# Designing a minibinder for a Halobacteriales proteasome subunit

The target comes from the proteasome endopeptidase complex of Halobacteriales.

Target sequence: MATVLGIRCDDGAVLAGDRRATVGGTVRSDAVRRVFDYDDAAAAVAGDVGAIEEFDRRFDSELRGDRLERDEPVHIDRIARTAADLAGEIGVDGLVAGTDSDGNAALREIGSDGLVLASDATALGSGASVAYGRLEDADAEASLDDTETLARETLSVVAERDPDTGSNIDVLRFEGTD

Starting binder: HLSVPELLRRIREAFRANPGAQLLGYPRKNPDGTYDVEVIVRTKAGREQIFRFRGITPAEYRYVMRELRAR

Backbone model:
């Protein structure tokens, strides 16, 4: 149990996640990494710790393979397809950031059951309903700095209300190609 | 002309009838403040069924997105 979220704005996207792992309601770690940077893409992943680590390795490998075969960055639609296939094989949920064909930042929510959903703001995990209450305030025209502030404030509120979400967080800023 | 609830019902039926299918949702905000949402059910064999919500209100959009997440 954990919380990850992503917010897109005109200048890019922010991905964020807490570092807590609980087993049977007991906190086992506050150092779990859930947010990953792959240059052309970023991901925030929810699931069992071992599954998150497997997704990170395999997604990184797939994206590196795609880049070797192409002279250009991988587009969000291909990134999301790759992520969705791996998420289904491994049993994780998550969200990914990348660029669309116009060079703009884009987000996709990825479900292990085959969901791929474009959105300007997404939250997953035990604190998702709390997070969505605040993500309604997201402004697609906000700066990346203001978007990062909203992401951090949102996870802070979630951590206060959800015992499975820790107050230690990772934040990643993803910028479009222009 | 199908209502928002009827389109959602058809999307769920298509998704649940095709084990291993992907459910893809692509919302777009229109200049007048309404939304279009394109939903694709893609089977493992690569066949696609496409469902479109056109010109829905912000309240309808939030409802559609919540229901797609709940699938």
């Amino acid at each position: 149990m954990a919380t990850v979220l992503g917010i897109r704005c005109d200048d890019g996207a922010v991905l964020a996640g807490d570092r807590r792992a609980t087993v049977g309601g007991t906190v086992r770690s506050d150092a779990v990494r859930r947010v990953f940077d792959y240059d052309d893409a970023a991901a925030a992943v929810a699931g069992d710790v071992g599954a998150i680590e497997e997704f990170d390795r395999r997604f990184d490998s797939e994206l590196r393979g795609d880049r070797l075969e192409r002279d250009e960055p991988v587009h969000i639609d291909r990134i999301a397809r790759t992520a969705a296939d791996l998420a289904g094989e491994i049993g994780v949920d998550g969200l990914v950031a990348g660029t669309d064909s116009d060079g703009n930042a884009a987000l996709r929510e990825i479900g292990s059951d085959g969901l791929v959903l474009a959105s300007d703001a997404t939250a997953l995990g035990s604190g998702a309903s709390v997070a969505y209450g605040r993500l309604e305030d997201a402004d697609a025209e906000a700066s990346l700095d203001d978007t990062e502030t909203l992401a951090r404030e949102t996870l802070s509120v979630v951590a206060e209300r959800d015992p499975d979400t820790g107050s230690n967080i990772d934040v990643l800023r993803f910028e479009g190609t222009d | 002309h199908l209502s928002v609830p009827e389109l959602l019902r058809r999307i769920r039926e298509a998704f649940r009838a095709n084990p291993g299918a992907q459910l893809l949702g692509y919302p777009r905000k229109n200049p007048d403040g309404t939304y279009d949402v394109e939903v694709i059910v893609r089977t493992k064999a690569g066949r696609e069924q496409i469902f479109r919500f056109r010109g829905i209100t912000p309240a309808e959009y939030r409802y559609v997105m919540r229901e797609l997440r709940a699938r």

All structures here are computer models of binder and target together, so every binding outcome is a prediction, not a measurement.

## F15→R

Q: What does F15→R do in the binder's first helix?

A: It is predicted to be deleterious. F15 only grazes the target's D113, and although arginine could in principle pair with that aspartate, the mutant cannot be placed reliably on the target. The starting design remains the current lead.

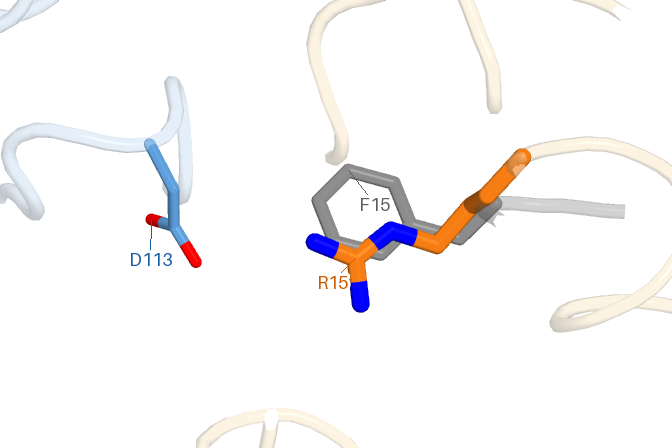
F15→R beside target D113, with the old side chain in gray, the new one in orange and target residues in blue. These views use one predicted model apiece and draw its polar contacts as dashes; a bond that most other predictions lack is treated as absent in the text.

## P27→Y and R71→F

Q: How does the binder respond to P27→Y with R71→F?

A: The prediction is deleterious, and neither is kept. In the current lead, P27 in the first strand rests against target A118, while the terminal R71 lies against L115 and forms a salt bridge with D113. Phenylalanine cannot make that bridge, but the mutant's binding mode is uncertain and either mutation could be responsible.

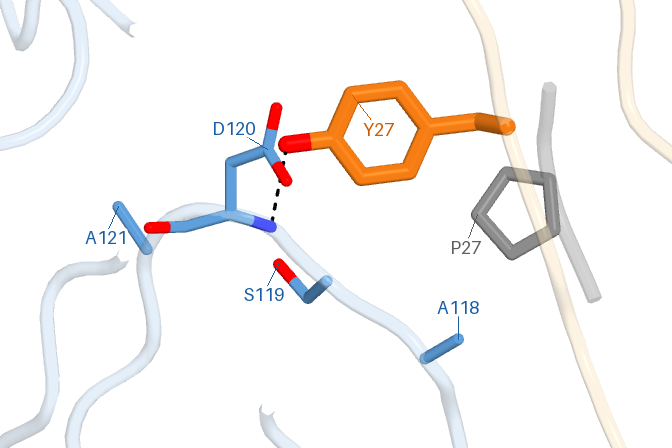
P27→Y with target A118, S119, D120 and A121.

## G25→W

Q: Can G25→W be accommodated in the first strand?

A: In the starting design it is predicted to be deleterious, and it is dropped. G25 hydrogen-bonds through its backbone to target V116 and A118, pairing the binder's strand with the target's. The bulky indole may disturb that arrangement, though the model is too uncertain to show how.

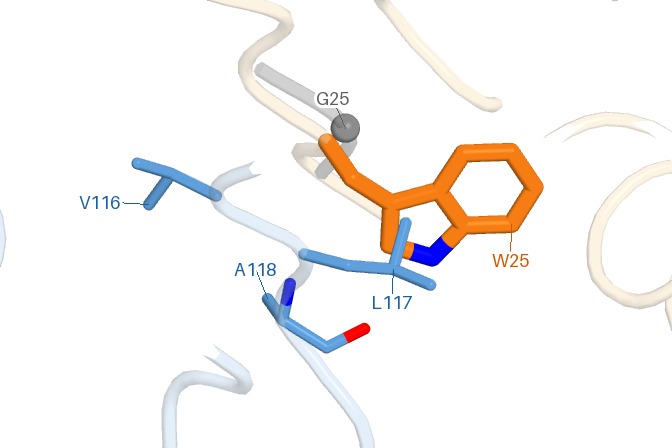
G25→W, overlaid on the earlier design's pose, with target V116, L117 and A118.

## L24→Y

Q: What about L24→Y, in the same strand?

A: This mutation is predicted to be beneficial and enters the current lead. Tyrosine lies against target V116, as leucine does, while the binder's L23 loses contact with L115. A broad ring may cover the valine better, but the contacts do not clearly explain the gain.

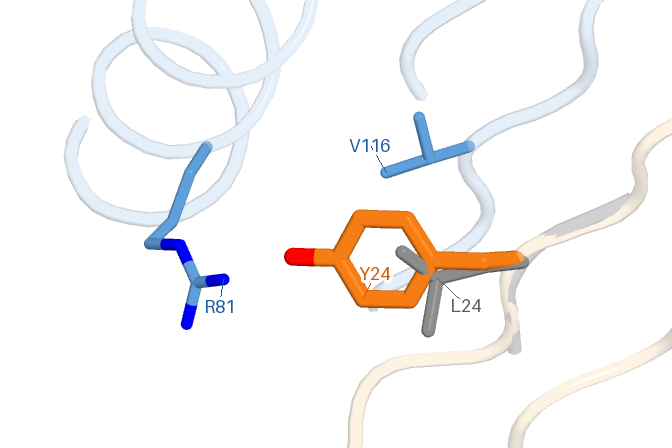
L24→Y with target R81 and V116.

## L23→H and R69→N

Q: What follows from combining L23→H and R69→N?

A: A strongly deleterious prediction, so both are discarded. L23 makes backbone hydrogen bonds to target G114 and V116. R69, in the second helix, forms a salt bridge with E109, hydrogen-bonds to S119 and Y132, and leans on L117. Short, uncharged asparagine probably cannot replace that network, but the mutant has no dependable binding mode and the two effects cannot be separated.

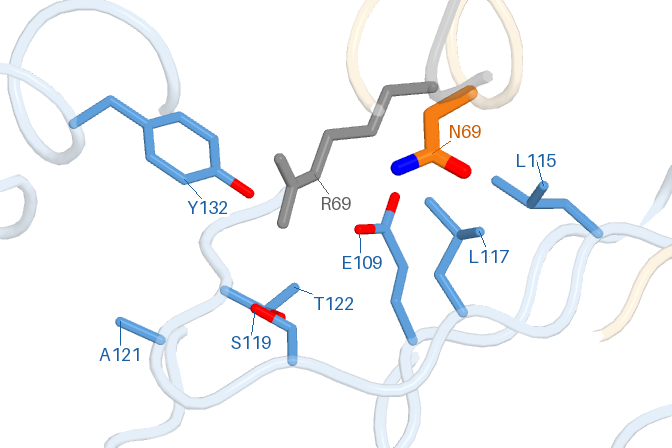
R69→N, overlaid on the earlier design's pose, with target E109, L115, L117, S119, A121, T122 and Y132.

## R42→L

Q: How does R42→L in the binder's second strand fare?

A: It is predicted to be neutral, and R42 stays. Leucine removes a positive charge near the target's R81 but makes no lasting contact of its own. Any repulsion between the two arginines apparently costs little.

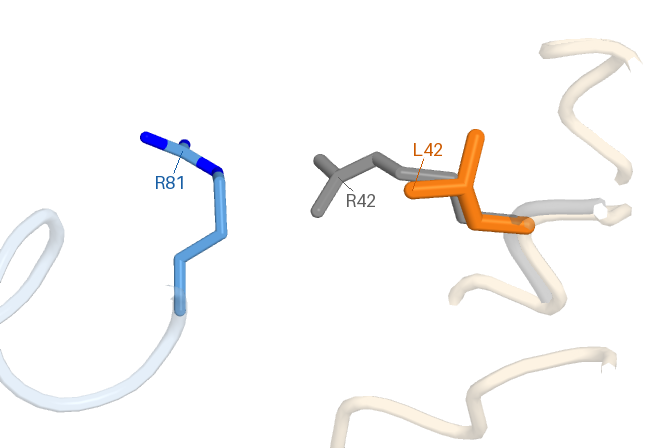
R42→L with target R81.

## F15→W

Q: What happens with F15→W?

A: The mutant is predicted to be beneficial and becomes the current lead. Where phenylalanine just brushes target D113, tryptophan settles against D113, G114 and L115, and the binder's L23 regains its contact with L115. Given the arginine result, this site seems to favor a broad aromatic surface over a complementary charge.

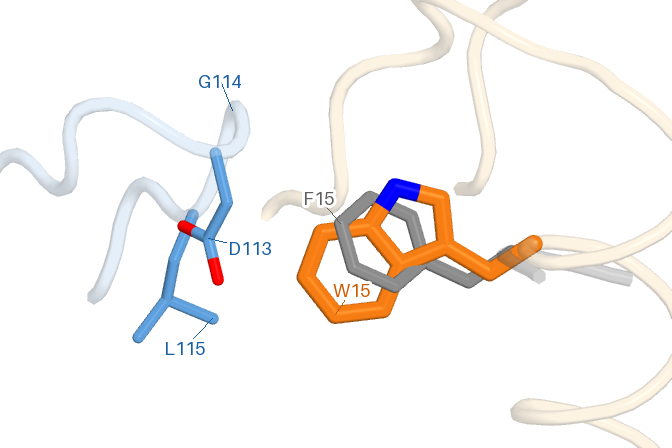
F15→W with target D113, G114 and L115.

## Q22→N and L23→Y

Q: What is the effect of Q22→N together with L23→Y?

A: The pair is predicted to be strongly deleterious and is left behind. Q22, in the first strand, hydrogen-bonds to D85 in a target helix, whereas the shorter asparagine bonds to the backbone of G114 instead. Y23 keeps leucine's contacts, and R69 gains a hydrogen bond to the backbone of target A121, but W15 loses touch with L115. Losing the D85 bond and crowding around L115 are both plausible causes.

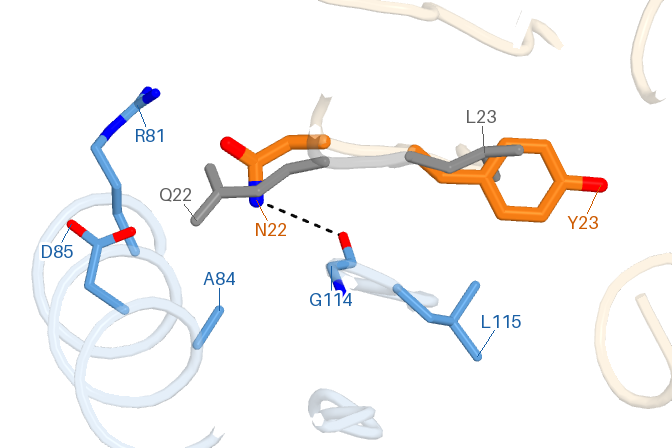
Q22→N and L23→Y with target R81, A84, D85, G114 and L115.

## G25→W with W15 and Y24 present

Q: What does G25→W do in this background?

A: Again the prediction is deleterious, and G25 stays. W25 preserves the backbone bonds and reaches target L117, while binder Y26 gains contact with R108 and A118, and R42 with R81. However, binder P27 parts from A118, L68 from L117 and R71 from L115. The indole seems to win its place at the expense of other contacts.

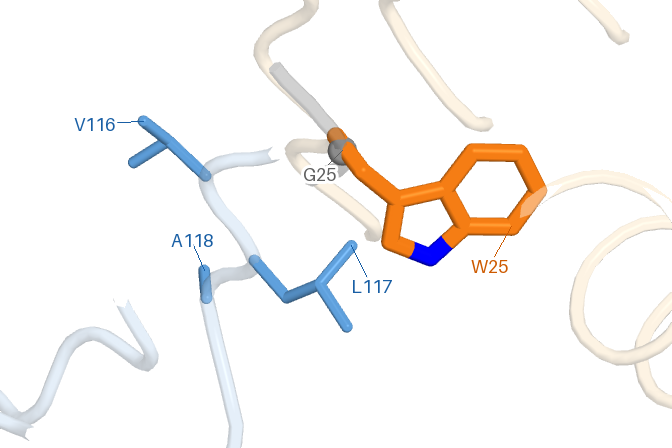
G25→W with target V116, L117 and A118.

## L23→I and Y26→W

Q: How do the strand mutations L23→I and Y26→W work together?

A: They are predicted to be strongly deleterious, so the current lead stands. I23 retains leucine's contacts, and W26 presses against target R108 and A118, which Y26 only skims. Meanwhile, binder W15 loses G114 and L115. Replacing L23 may unsettle W15, as with Y23, but neither mutation is tested alone.

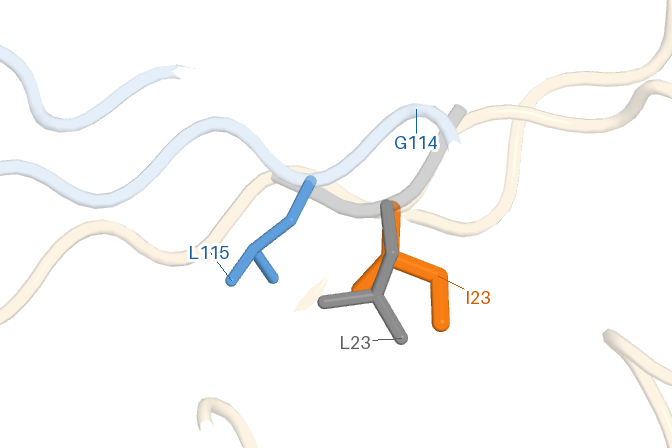
L23→I with target G114 and L115.

## R47→E and Y61→H

Q: What comes of R47→E in the third strand and Y61→H in the second helix?

A: Together they are predicted to be beneficial, and both are carried forward. Neither position has a persistent target contact before or after, so contacts do not explain the result. An effect on the binder's own fold or charge is possible.

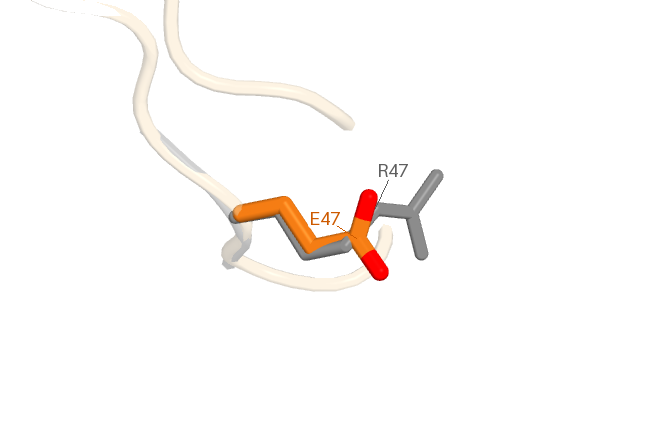
R47→E, with no target residue near enough to be drawn.

## G25→W with E47 and H61 added

Q: How does G25→W behave in the updated binder?

A: Here it is predicted to be beneficial, and it joins the current lead. W25 again keeps the backbone bonds to target V116 and A118 and lies against L117, this time without the accompanying losses. Binder L68 gains contact with L115, and R69 gains hydrogen bonds to S119 and the backbone of A121. E47 and H61 are the only sequence differences from the previous attempt, so they may let the second helix settle around the indole.

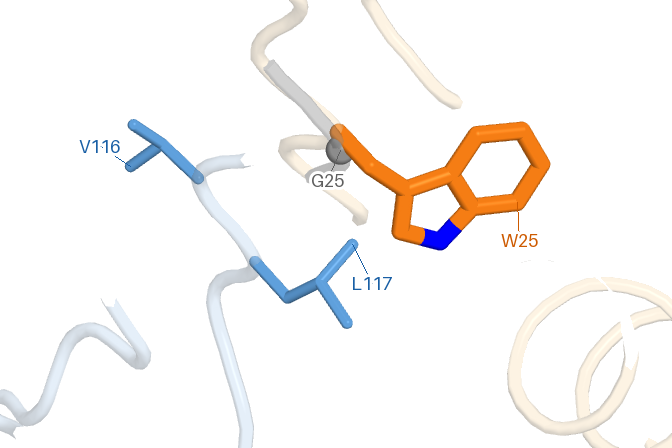
G25→W with target V116 and L117.

## Q22→M

Q: What does Q22→M do on its own?

A: It is predicted to be strongly deleterious, and Q22 is retained. Methionine touches target A84, D85 and G114 but cannot donate glutamine's hydrogen bond to D85. Since the asparagine mutant also lacks this bond, the site probably needs both a polar tip and enough reach.

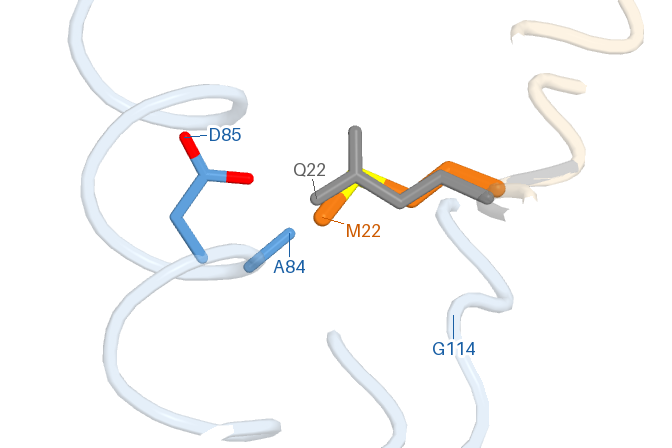
Q22→M with target A84, D85 and G114.

## Q22→M and Y26→W

Q: And Q22→M combined with Y26→W?

A: This too is strongly deleterious in the prediction, and neither is adopted. M22 touches target A84 and G114, with no bond to D85. W26 trades tyrosine's contacts with R108 and A118 for one with D77, and binder R42 loses contact with R81. Because Q22→M alone is so costly, the result says little about W26 except that it offers no rescue.

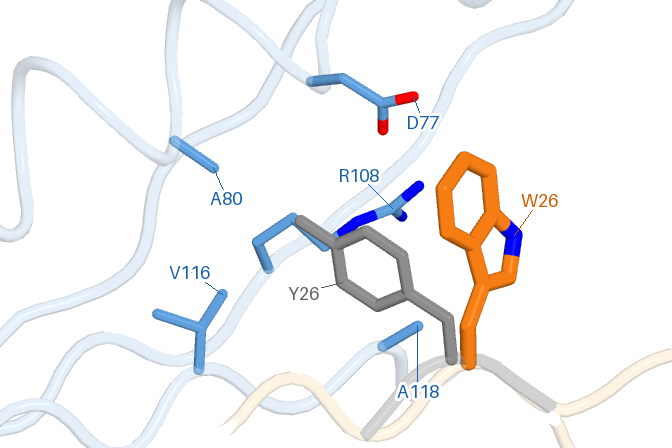
Y26→W with target D77, A80, R108, V116 and A118.

## N18→Q and Y63→E

Q: What results from N18→Q in a binder loop and Y63→E in the second helix?

A: The combination is predicted to be beneficial, and both are kept. Neither the old nor the new side chains engage the target consistently, leaving the gain unexplained and each mutation's share unknown.

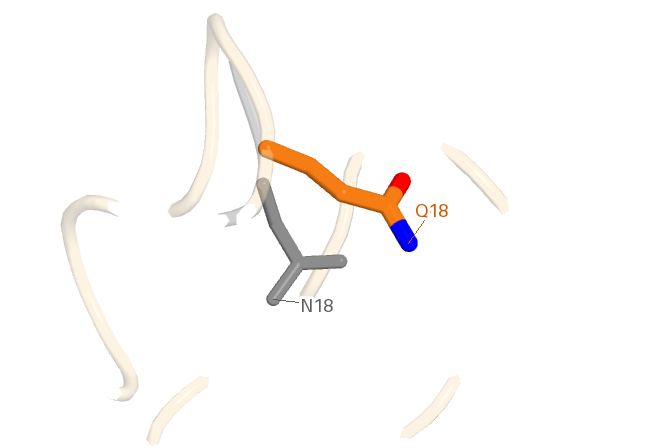
N18→Q, with no target residue within drawing range.

## The resulting design

The best design carries F15→W, N18→Q, L24→Y, G25→W, R47→E, Y61→H and Y63→E. It is predicted to bind far better than the starting design, with a confidently modeled interface.

Final binder: HLSVPELLRRIREAWRAQPGAQLYWYPRKNPDGTYDVEVIVRTKAGEEQIFRFRGITPAEHREVMRELRAR

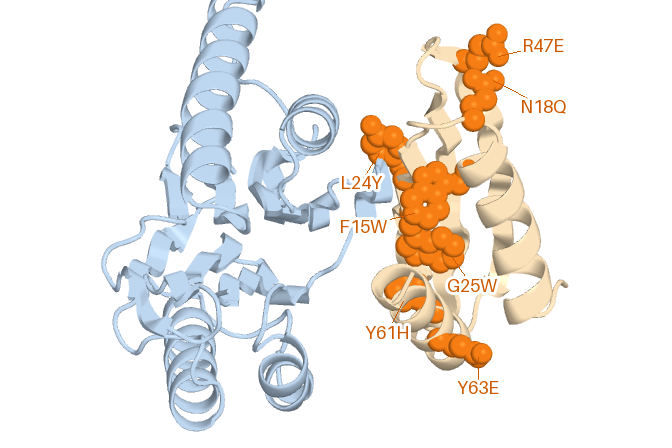
The final complex, with the target in pale blue, the binder in pale orange and side chains that differ from the start as orange spheres.

## What this target wants from a binder

The predictions favor a binder strand that pairs, through the backbone at positions 23 and 25, with target G114, V116 and A118. Around that pairing they favor large aromatic side chains: W15 over target D113 to L115, Y24 on V116 and, in a suitable background, W25 on L117. Binder L23, M65 and L68 complete the nonpolar cover of L115 and L117, and Y26 meets R108 and A118.

Polar contacts flank this core. The best-supported preference is for binder Q22, with its hydrogen bond to target D85. R69 pairs with target E109 and bonds to S119, A121 and Y132, while R71 pairs with D113, though neither arginine is mutated alone. R42 also bridges to D85 in the final model, but appears dispensable in an earlier background.

The predictions disfavor arginine at binder position 15, losing the bond from Q22 to D85, and combinations that replace L23 or pull W15 off target L115. They also suggest that positions away from the interface matter, and that a bulky residue that is deleterious in one background can be beneficial in another.